Student: The target is AllS, a helix-turn-helix transcriptional activator from Halomonadaceae, and the binder is a nanobody, numbered sequentially rather than by an antibody scheme.

Target: MFMIQPQWLRTFETLVESGSFTRAAERLDLTQAAVSQHIKHLETRLGQLLLRQSRSLELTRLAMLCLTINRSCGSPISVYSSA

Starting binder: QVQLVESGGGLVQPGGSLRLSCAASGSDFSTKSYGWYRQAPGKQRELVAHIALFGTTNYADSVKGRFTISRDNAKNTVYLQMNSLKPEDTAVYYCNEQPPRITDDGWPDESDVDSWGQGTQVTVSS

Modelled complex:
């Protein structure tokens, strides 16, 4: 069963733009734990989105594709499209 | 090869304005974040302003309300508009490029920078 909720993607976009879990949580009116859980849900479905560096998390190529190609997470349109 | 070329520095009187430009080449500009740092003689280089992929900005407290960072993805260029300049703003200003990163406080880490420009001198003197 393969299902991605739109709110998880919104959380991920907010995390990347704000630059931290704390700022994303504040902006979304969520706890940091909830933000982390949304990212975990995405990674369970899509694969690794964040790589640990020494003092930061780097975005994977998959993550960059999701952010830079409209609706590309879960693409090609694949899980919702019969085409 | 990524190349970052700063321009727009110079000598200006207190209260004056300057606009710095940073032209990027050899990079996938729209997938990167950009920052302006400055280094005054005898001081540590410090972050001045940062702009994320989709335009979210961050500023050092010392420049909030006076400086504005922006990006033009069509021209592969980052700008720093500096208004109400003070002698304390005198420094060499560097632009840099880094992949987007998640940090503890949301500020970019200098160790994550992919490329630096050569710097442009800004001197604020009466």
């Amino acid at each position: 069963m393969f299902m991605i909720q739109p709110q998880w993607l919104r959380t991920f976009e907010t995390l990347v733009e704000s630059g931290s879990f704390t700022r994303a949580a504040e902006r979304l009116d969520l706890t940091q734990a909830a933000v982390s859980q949304h990212i975990k849900h995405l990674e369970t479905r899509l694969g690794q989105l964040l790589l640990r560096q020494s003092r930061s998390l780097e975005l994977t190529r998959l993550a960059m594709l999701c952010l830079t190609i409209n609706r590309s997470c879960g693409s090609p349109i694949s899980v919702y499209s019969s085409a | 090869q990524v190349q970052l070329v700063e321009s727009g520095g110079g000598l200006v009187q207190p209260g004056g304005s300057l606009r710095l430009s940073c032209a990027a080449s050899g990079s996938d500009f729209s997938t990167k974040s950009y920052g302006w740092y400055r280094q005054a003689p005898g001081k540590q280089r410090e972050l001045v302003a940062h702009i994320a992929l989709f335009g979210t900005t961050n500023y050092a407290d010392s420049v909030k309300g006076r400086f504005t960072i922006s990006r033009d993805n069509a021209k592969n260029t980052v700008y720093l508009q500096m208004n109400s300049l003070k002698p304390e703003d005198t420094a060499v200003y560097y632009c840099n490029e880094q992949p987007p990163r998640i940090t503890d406080d949301g500020w970019p880490d200098e160790s994550d920078v992919d490329s630096w420009g050569q710097g442009t001198q800004v001197t604020v003197s009466s």

What is the site like?

Tutor: It spans target helices bearing Glu17, Arg23 and Met64, a loop at Gly19, and a strand from Leu57 to Leu59. All structures and binding effects here are computed, not measured.

Student: Binder Gly55, in CDR2, grazes target Glu17. Does G55R do anything to binding?

Tutor: Yes, it is predicted to weaken it. Arginine finds no steady partner despite the nearby acid, so this turn may favor glycine's small size and flexibility.

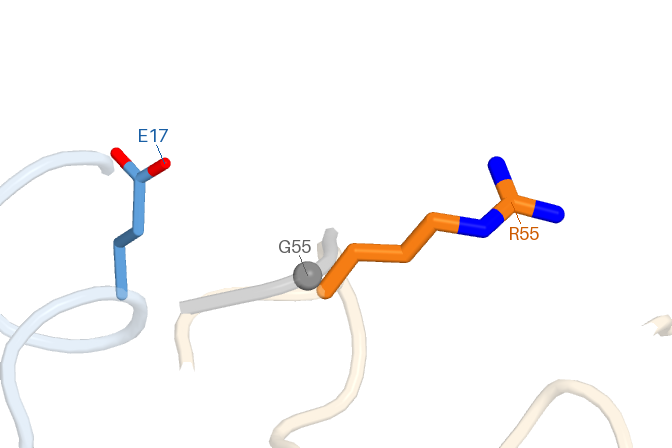
G55R beside target Glu17, with the old side chain gray, the new orange and target residues blue. Throughout, dashed lines are the polar contacts of just the one model drawn; the description keeps to bonds found in a majority of the models.

Student: In CDR1, Thr31 rests on target Met64. Would you keep T31V or drop it?

Tutor: Drop it; predicted binding suffers. Valine holds Met64 and adds target Thr68, so the contacts don't explain the loss.

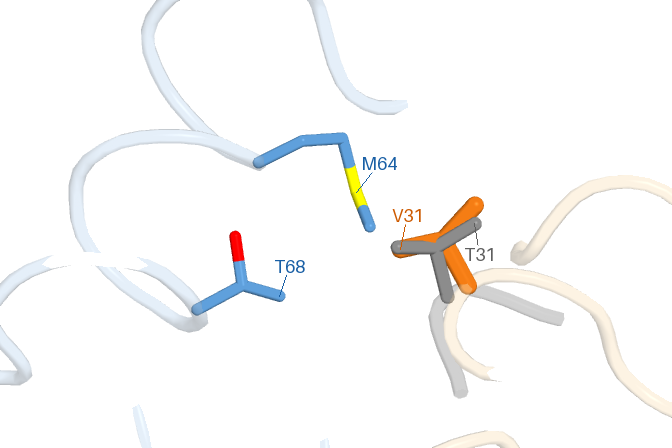
T31V with target Met64 and Thr68.

Student: Thr56 hydrogen-bonds to target Glu17. In CDR3, Arg101 pairs with target Glu58, and Ile102 nestles among target Leu15, Phe21 and Leu57. With T31Y, T56L, R101S and I102M, does it bind less well than the working design?

Tutor: Yes, far less well in the model, with no reliable placement. Losing both a hydroxyl and a salt bridge could contribute, but no edit is isolated.

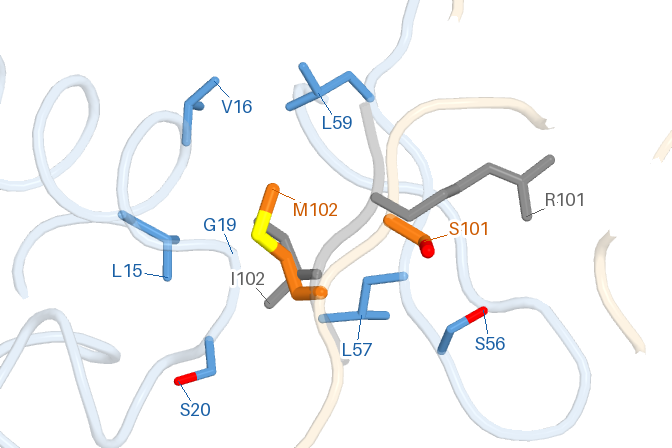
I102M and R101S with target Leu15, Ser56 and Leu57.

Student: Gly106 skims target Ser18 to Ser20, and Arg23. How does G106L affect recognition?

Tutor: Predicted recognition suffers badly, and the pose becomes uncertain. Leucine may crowd the target loop or hinder CDR3's bend.

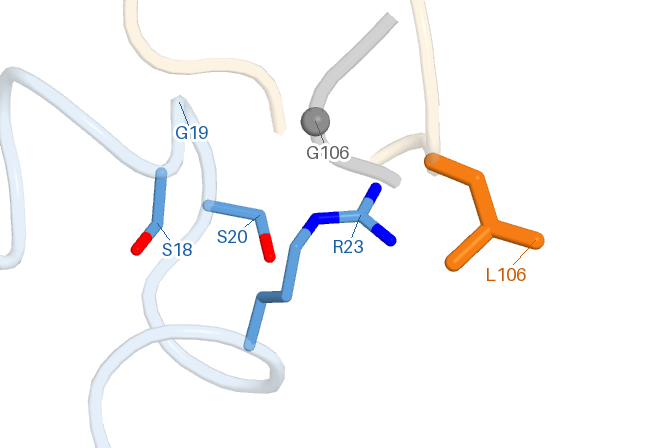
G106L with target Ser18, Gly19, Ser20 and Arg23.

Student: Asp104 brushes target Ser20 and Thr22, and Trp107 brushes target Arg23. Following G55H, D104S and W107S, how does binding compare?

Tutor: It is predicted to be worse. Neither His55 nor Ser107 makes steady contact, and binder Thr56 loses a hydrogen bond to Glu17. Replacing Gly55 may again disturb the turn, though the blame could be shared.

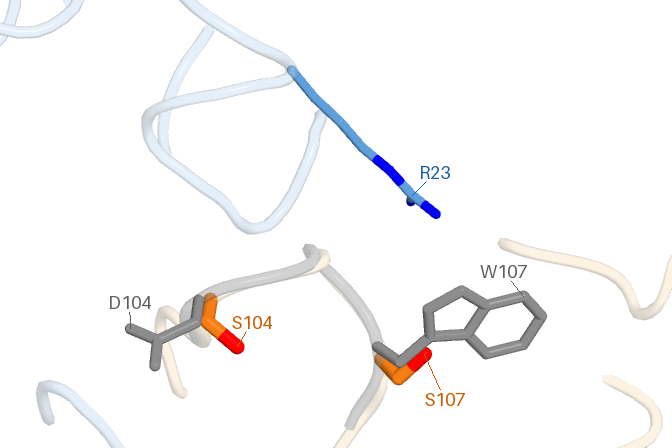
D104S and W107S near target Arg23.

Student: Ser33, in CDR1, has no steady target contact. Does S33R do anything?

Tutor: Yes, it strengthens predicted binding and joins the working design. Arginine only grazes target Gly19, but binder Phe54 gains target Glu13, and Gly55's backbone bonds to Glu17. The longer side chain may help seat CDR2.

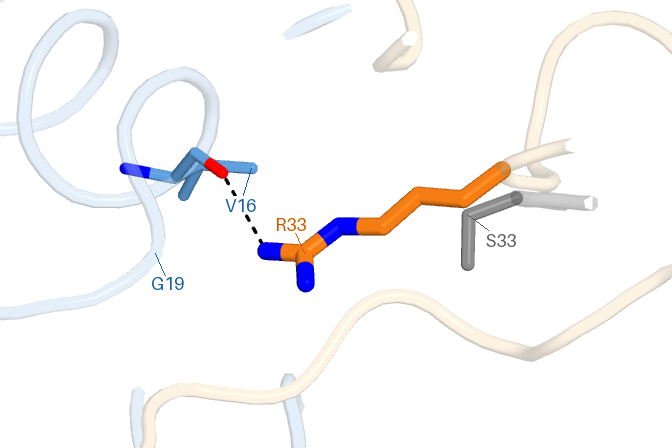
S33R with target Val16 and Gly19.

Student: Ser30 and Pro99 lack steady contacts, Phe54 lies against target Glu13, Glu17 and Leu67, and Pro100 against target Leu59. Keep or drop S30L, F54Y, P99R and P100V?

Tutor: Keep all four; predicted binding improves. Leu30 reaches target Thr68, Arg99 forms a salt bridge with Glu58, and Val100 adds target Val16, while Tyr54 gives up Leu67. Charge pairing and extra nonpolar contact plausibly help, though the credit can't be divided.

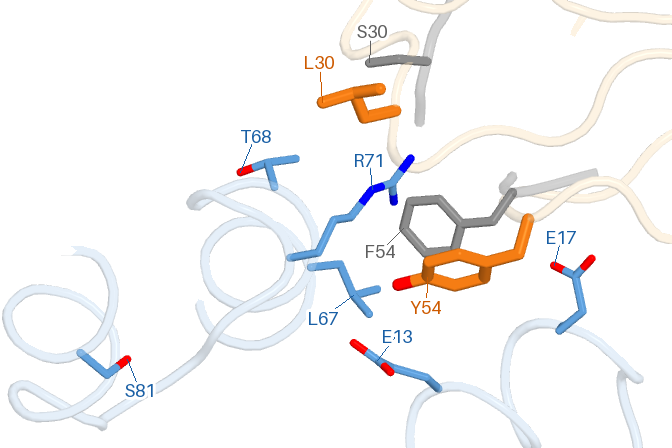
F54Y and S30L with target Glu13, Glu17, Leu67 and Thr68.

Student: Now Leu30 meets Thr68, Gly55 bonds to Glu17, and Asp105's backbone and Trp107 engage target Arg23. With L30Y, G55Y, D105W and W107D, does it bind less well?

Tutor: Yes, far less well by prediction, with no dependable pose. Bulk at 55 is again a suspect, among several.

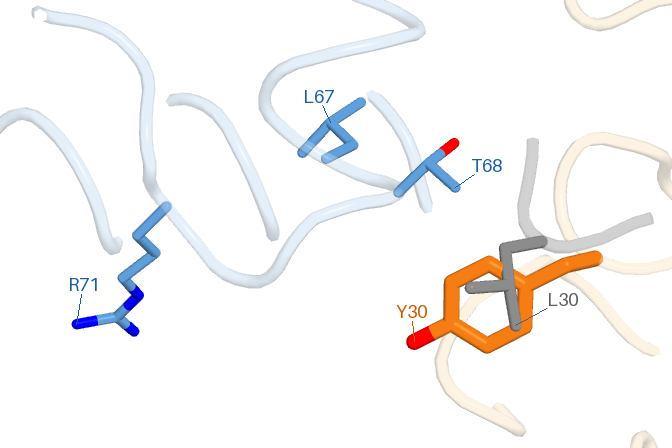
L30Y with target Leu67, Thr68 and Arg71.

Student: Ala52 touches target Glu17, Ile102 fills its hydrophobic pocket, and Trp107 leans on Arg23. How do A52R, I102V and W107E affect recognition?

Tutor: Modelled recognition suffers greatly. Arg52 bonds to the target backbone and Glu107 pairs with Arg23, but the shorter Val102 loses target Ser20 and Phe21, and binder Leu53 leaves Val16. New polar bonds may not repay the lost packing.

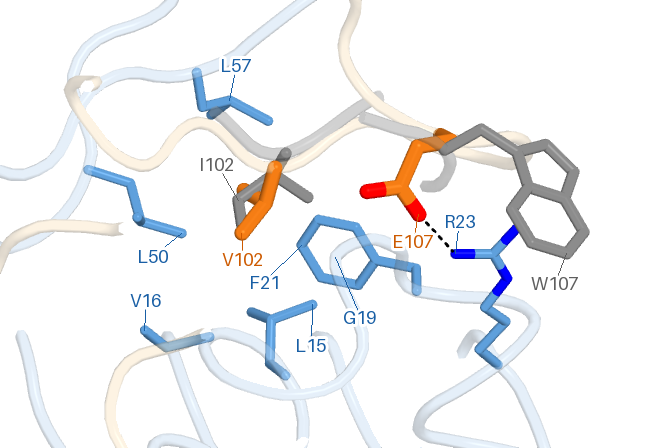
I102V and W107E with target Leu15, Phe21, Arg23 and Leu57.

Student: Tyr54 and Thr56 grip target Glu17, Thr103 pairs backbones with target Gly19, and Leu30 meets Thr68. How does binding compare after L30F, Y54D, T56R and T103V?

Tutor: It is predicted to be far worse, without a trustworthy pose. Asp54 would bring negative charge near two target glutamates, and Arg56 positive charge near target Arg27, so repulsion is one possibility.

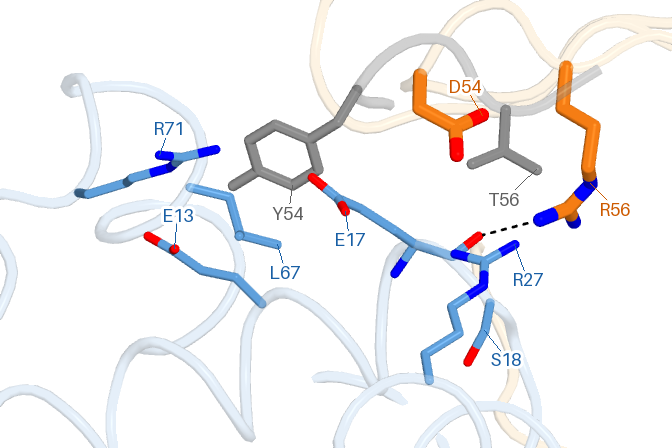
Y54D and T56R with target Glu13, Glu17 and Arg27.

Student: Leu30 and Thr31 cover target Thr68 and Met64, while Tyr34 and Gln98 make no steady contact. Do L30S, T31V, Y34R and Q98A change binding?

Tutor: Yes, they are predicted to weaken it. Val31 adds target Leu59 and Leu67, but Ser30 hardly reaches Thr68 and Leu53 loses Val16. The other two edits stay out of contact and might alter the nanobody's own packing.

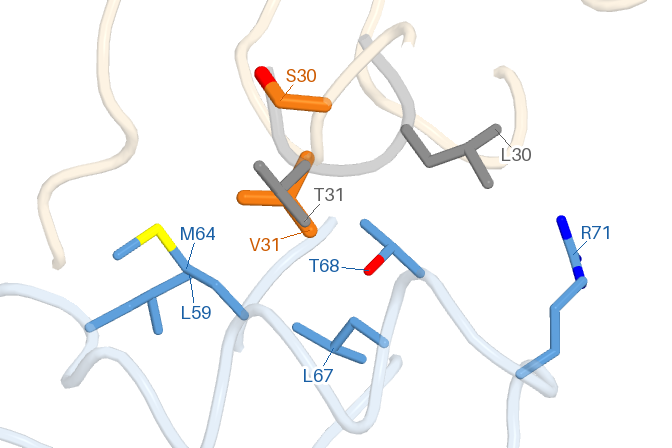
T31V and L30S with target Leu59, Met64, Leu67 and Thr68.

Student: Leu53 sits on target Val16, its backbone bonded to Glu17. Keep or drop L53M?

Tutor: Drop it; predicted binding suffers. Methionine trades Val16 for target Leu67, while binder Val100 also loses Val16 and Thr56 loses Arg27. Branched leucine probably seats this region better.

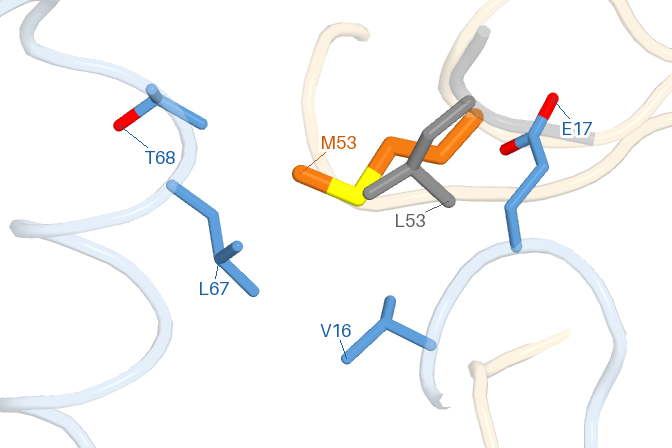
L53M with target Val16, Glu17 and Leu67.

Student: Arg33 now bonds to target Val16's backbone, Ala52 touches Glu17, and Asp105 holds Arg23. With R33K, A52L and D105Y, does it bind less well?

Tutor: Yes, far less well in the model, and no pose is convincing. Both larger residues at 52 accompany large losses, hinting at limited room, though neither came alone.

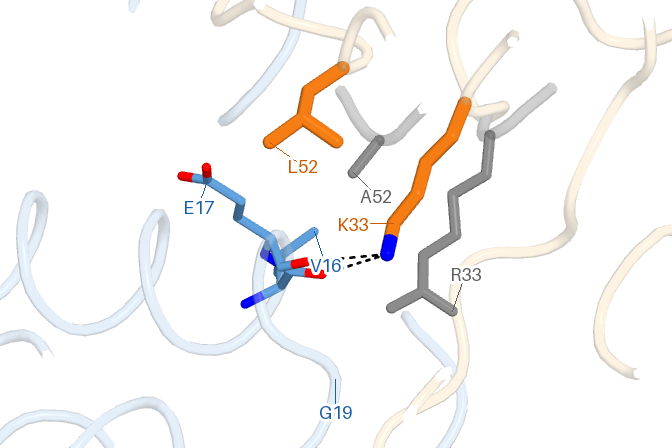
R33K and A52L with target Val16, Glu17 and Gly19.

Student: Leu30 contacts target Thr68, Tyr54 covers target Glu13 and Glu17, and Asp105 bonds to Arg23. What do L30F, Y54L and D105G do to recognition?

Tutor: Predicted recognition suffers sharply. Phe30 and Leu54 retain those contacts, but Gly105 loses the Arg23 bond, and binder Leu53 and Val100 both leave Val16. The interface seems to shift, with no single edit clearly responsible.

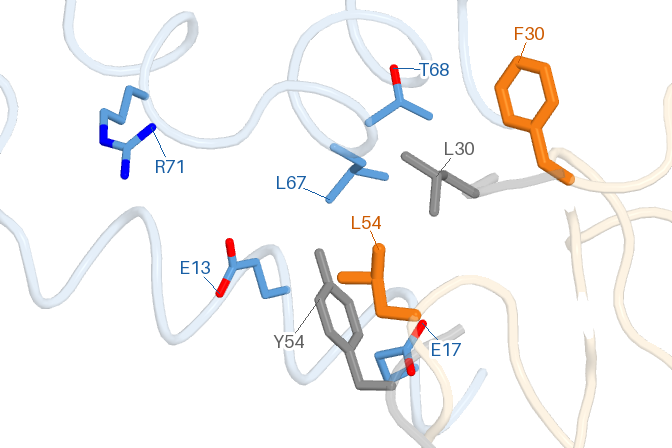
Y54L and L30F with target Glu13, Glu17, Leu67 and Thr68.

Student: Leu53 rests on target Val16, Thr56 bonds to Glu17 and Arg27, Arg101 pairs with Glu58, and Asp105 holds Arg23. How does binding compare after L53Y, T56I, R101K and D105P?

Tutor: It is computed to be far worse, with no reliable placement. Isoleucine lacks threonine's hydroxyl and proline restricts the backbone, either of which might contribute.

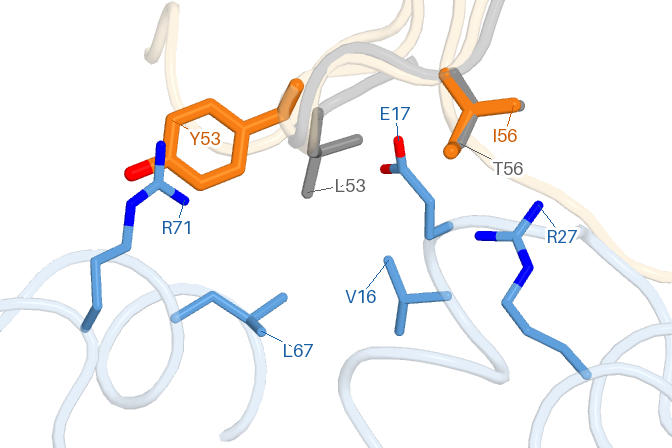
L53Y and T56I laid onto the earlier design's pose, with target Val16, Glu17 and Arg27.

Student: Arg101 bonds to target Ser56 as well as Glu58. Does R101H alone do anything?

Tutor: Yes, it weakens predicted binding. Histidine keeps the Ser56 bond and touches Glu58, but the salt bridge disappears. Being mostly uncharged, it probably can't replace arginine beside this acid.

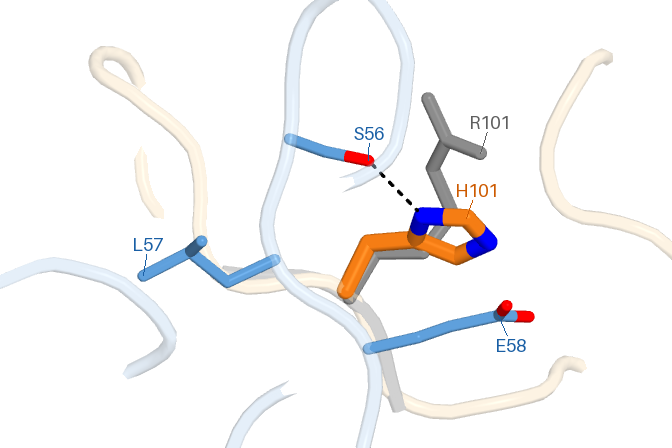
R101H with target Ser56, Leu57 and Glu58.

Student: Thr31 rests on target Met64, Arg33 bonds to Val16's backbone, and Trp107 leans on Arg23. Keep or drop T31V, R33Y and W107E?

Tutor: Keep them; predicted binding improves, making this the working design. Val31 adds target Leu67, Tyr33 preserves the Val16 bond, Glu107 forms a salt bridge with Arg23, and Gly106's backbone bonds there too. Charge pairing may help, but T31V hurt alone earlier and W107E appeared in a losing combination, so context seems to matter.

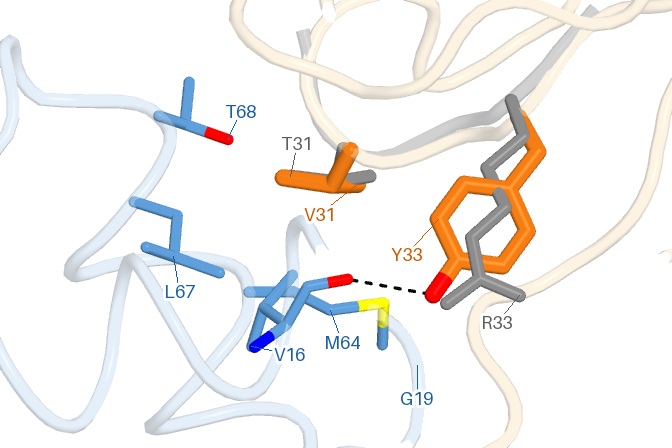
T31V and R33Y with target Val16, Met64 and Leu67.

Student: Leu30 now only grazes target Thr68. Does the L30M variant bind less well?

Tutor: No, about as well by prediction, so leucine stays. Methionine lies against target Arg71 and bonds to it through the backbone, but this peripheral contact apparently adds little.

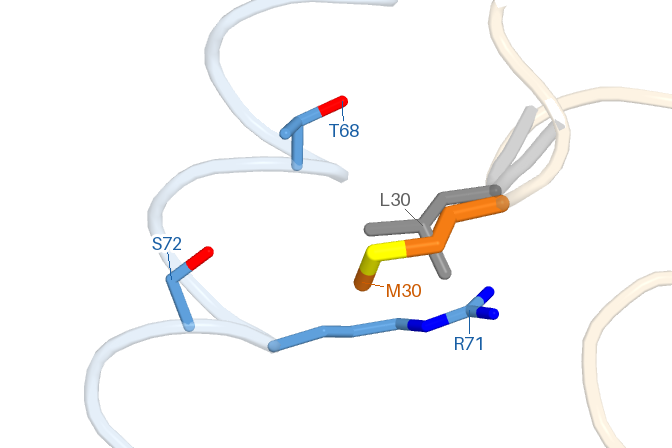
L30M with target Thr68, Arg71 and Ser72.

Student: Arg99 pairs with target Glu58, while the backbones of Thr103 and Gly106 bond to target Gly19 and Arg23. How do R99E, T103D and G106P affect recognition?

Tutor: Predicted recognition suffers. Asp103 keeps its backbone bond, but Glu99 loses the salt bridge, and both Pro106 and binder Asp105 lose their Arg23 bonds. Charge reversal and a stiffer loop are plausible causes.

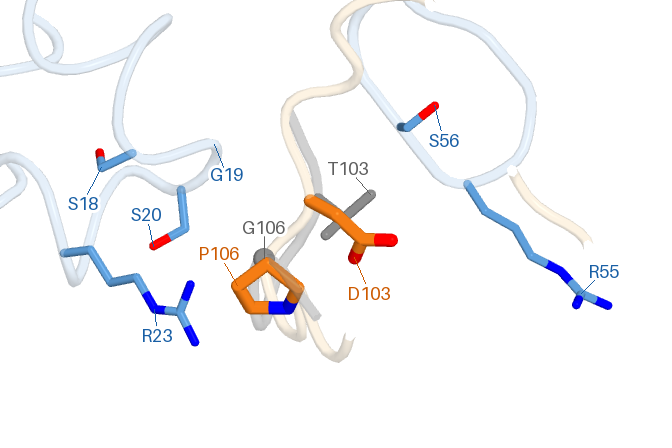
T103D and G106P with target Gly19, Ser20 and Arg23.

Student: Which design comes out best overall?

Tutor: The one carrying S30L, T31V, S33Y, F54Y, P99R, P100V and W107E. It is predicted to bind far better than the start, with a confidently modelled interface.

Final binder: QVQLVESGGGLVQPGGSLRLSCAASGSDFLVKYYGWYRQAPGKQRELVAHIALYGTTNYADSVKGRFTISRDNAKNTVYLQMNSLKPEDTAVYYCNEQRVRITDDGEPDESDVDSWGQGTQVTVSS

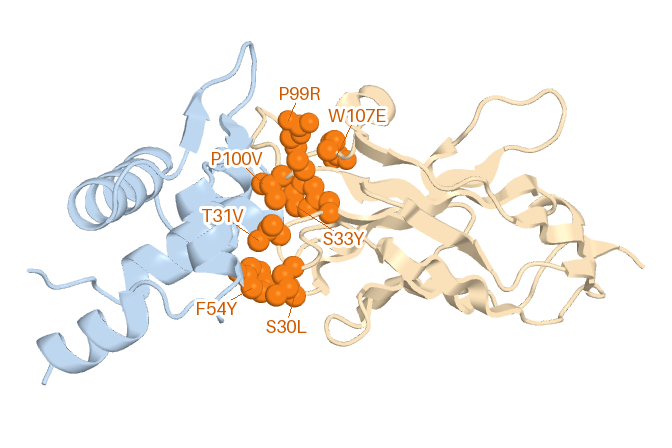
The final complex, target pale blue and binder pale orange, with side chains that differ from the start as orange spheres.

Student: So what does this target want from a binder?

Tutor: The predictions favor a compact CDR2 around target Glu17, with small Ala52 and Gly55, aromatic Tyr54 and Thr56's hydroxyl. They favor binder Leu53 and Val100 against target Val16, with arginine or tyrosine at 33 reaching its backbone.

In CDR3, they favor Ile102 among target Leu15, Phe21 and Leu57, arginines at 99 and 101 facing target Glu58, and Asp105, Gly106 and Glu107 around target Arg23. Binder position 30 accepts leucine or methionine, and the value of Val31 appears to depend on the accompanying edits.

They disfavor bulk at 55 or 106, losing the positive charge at 101, and edits that pull the binder off Val16. The evidence is firmest at 33, 53, 55, 101 and 106, where single edits isolate an effect.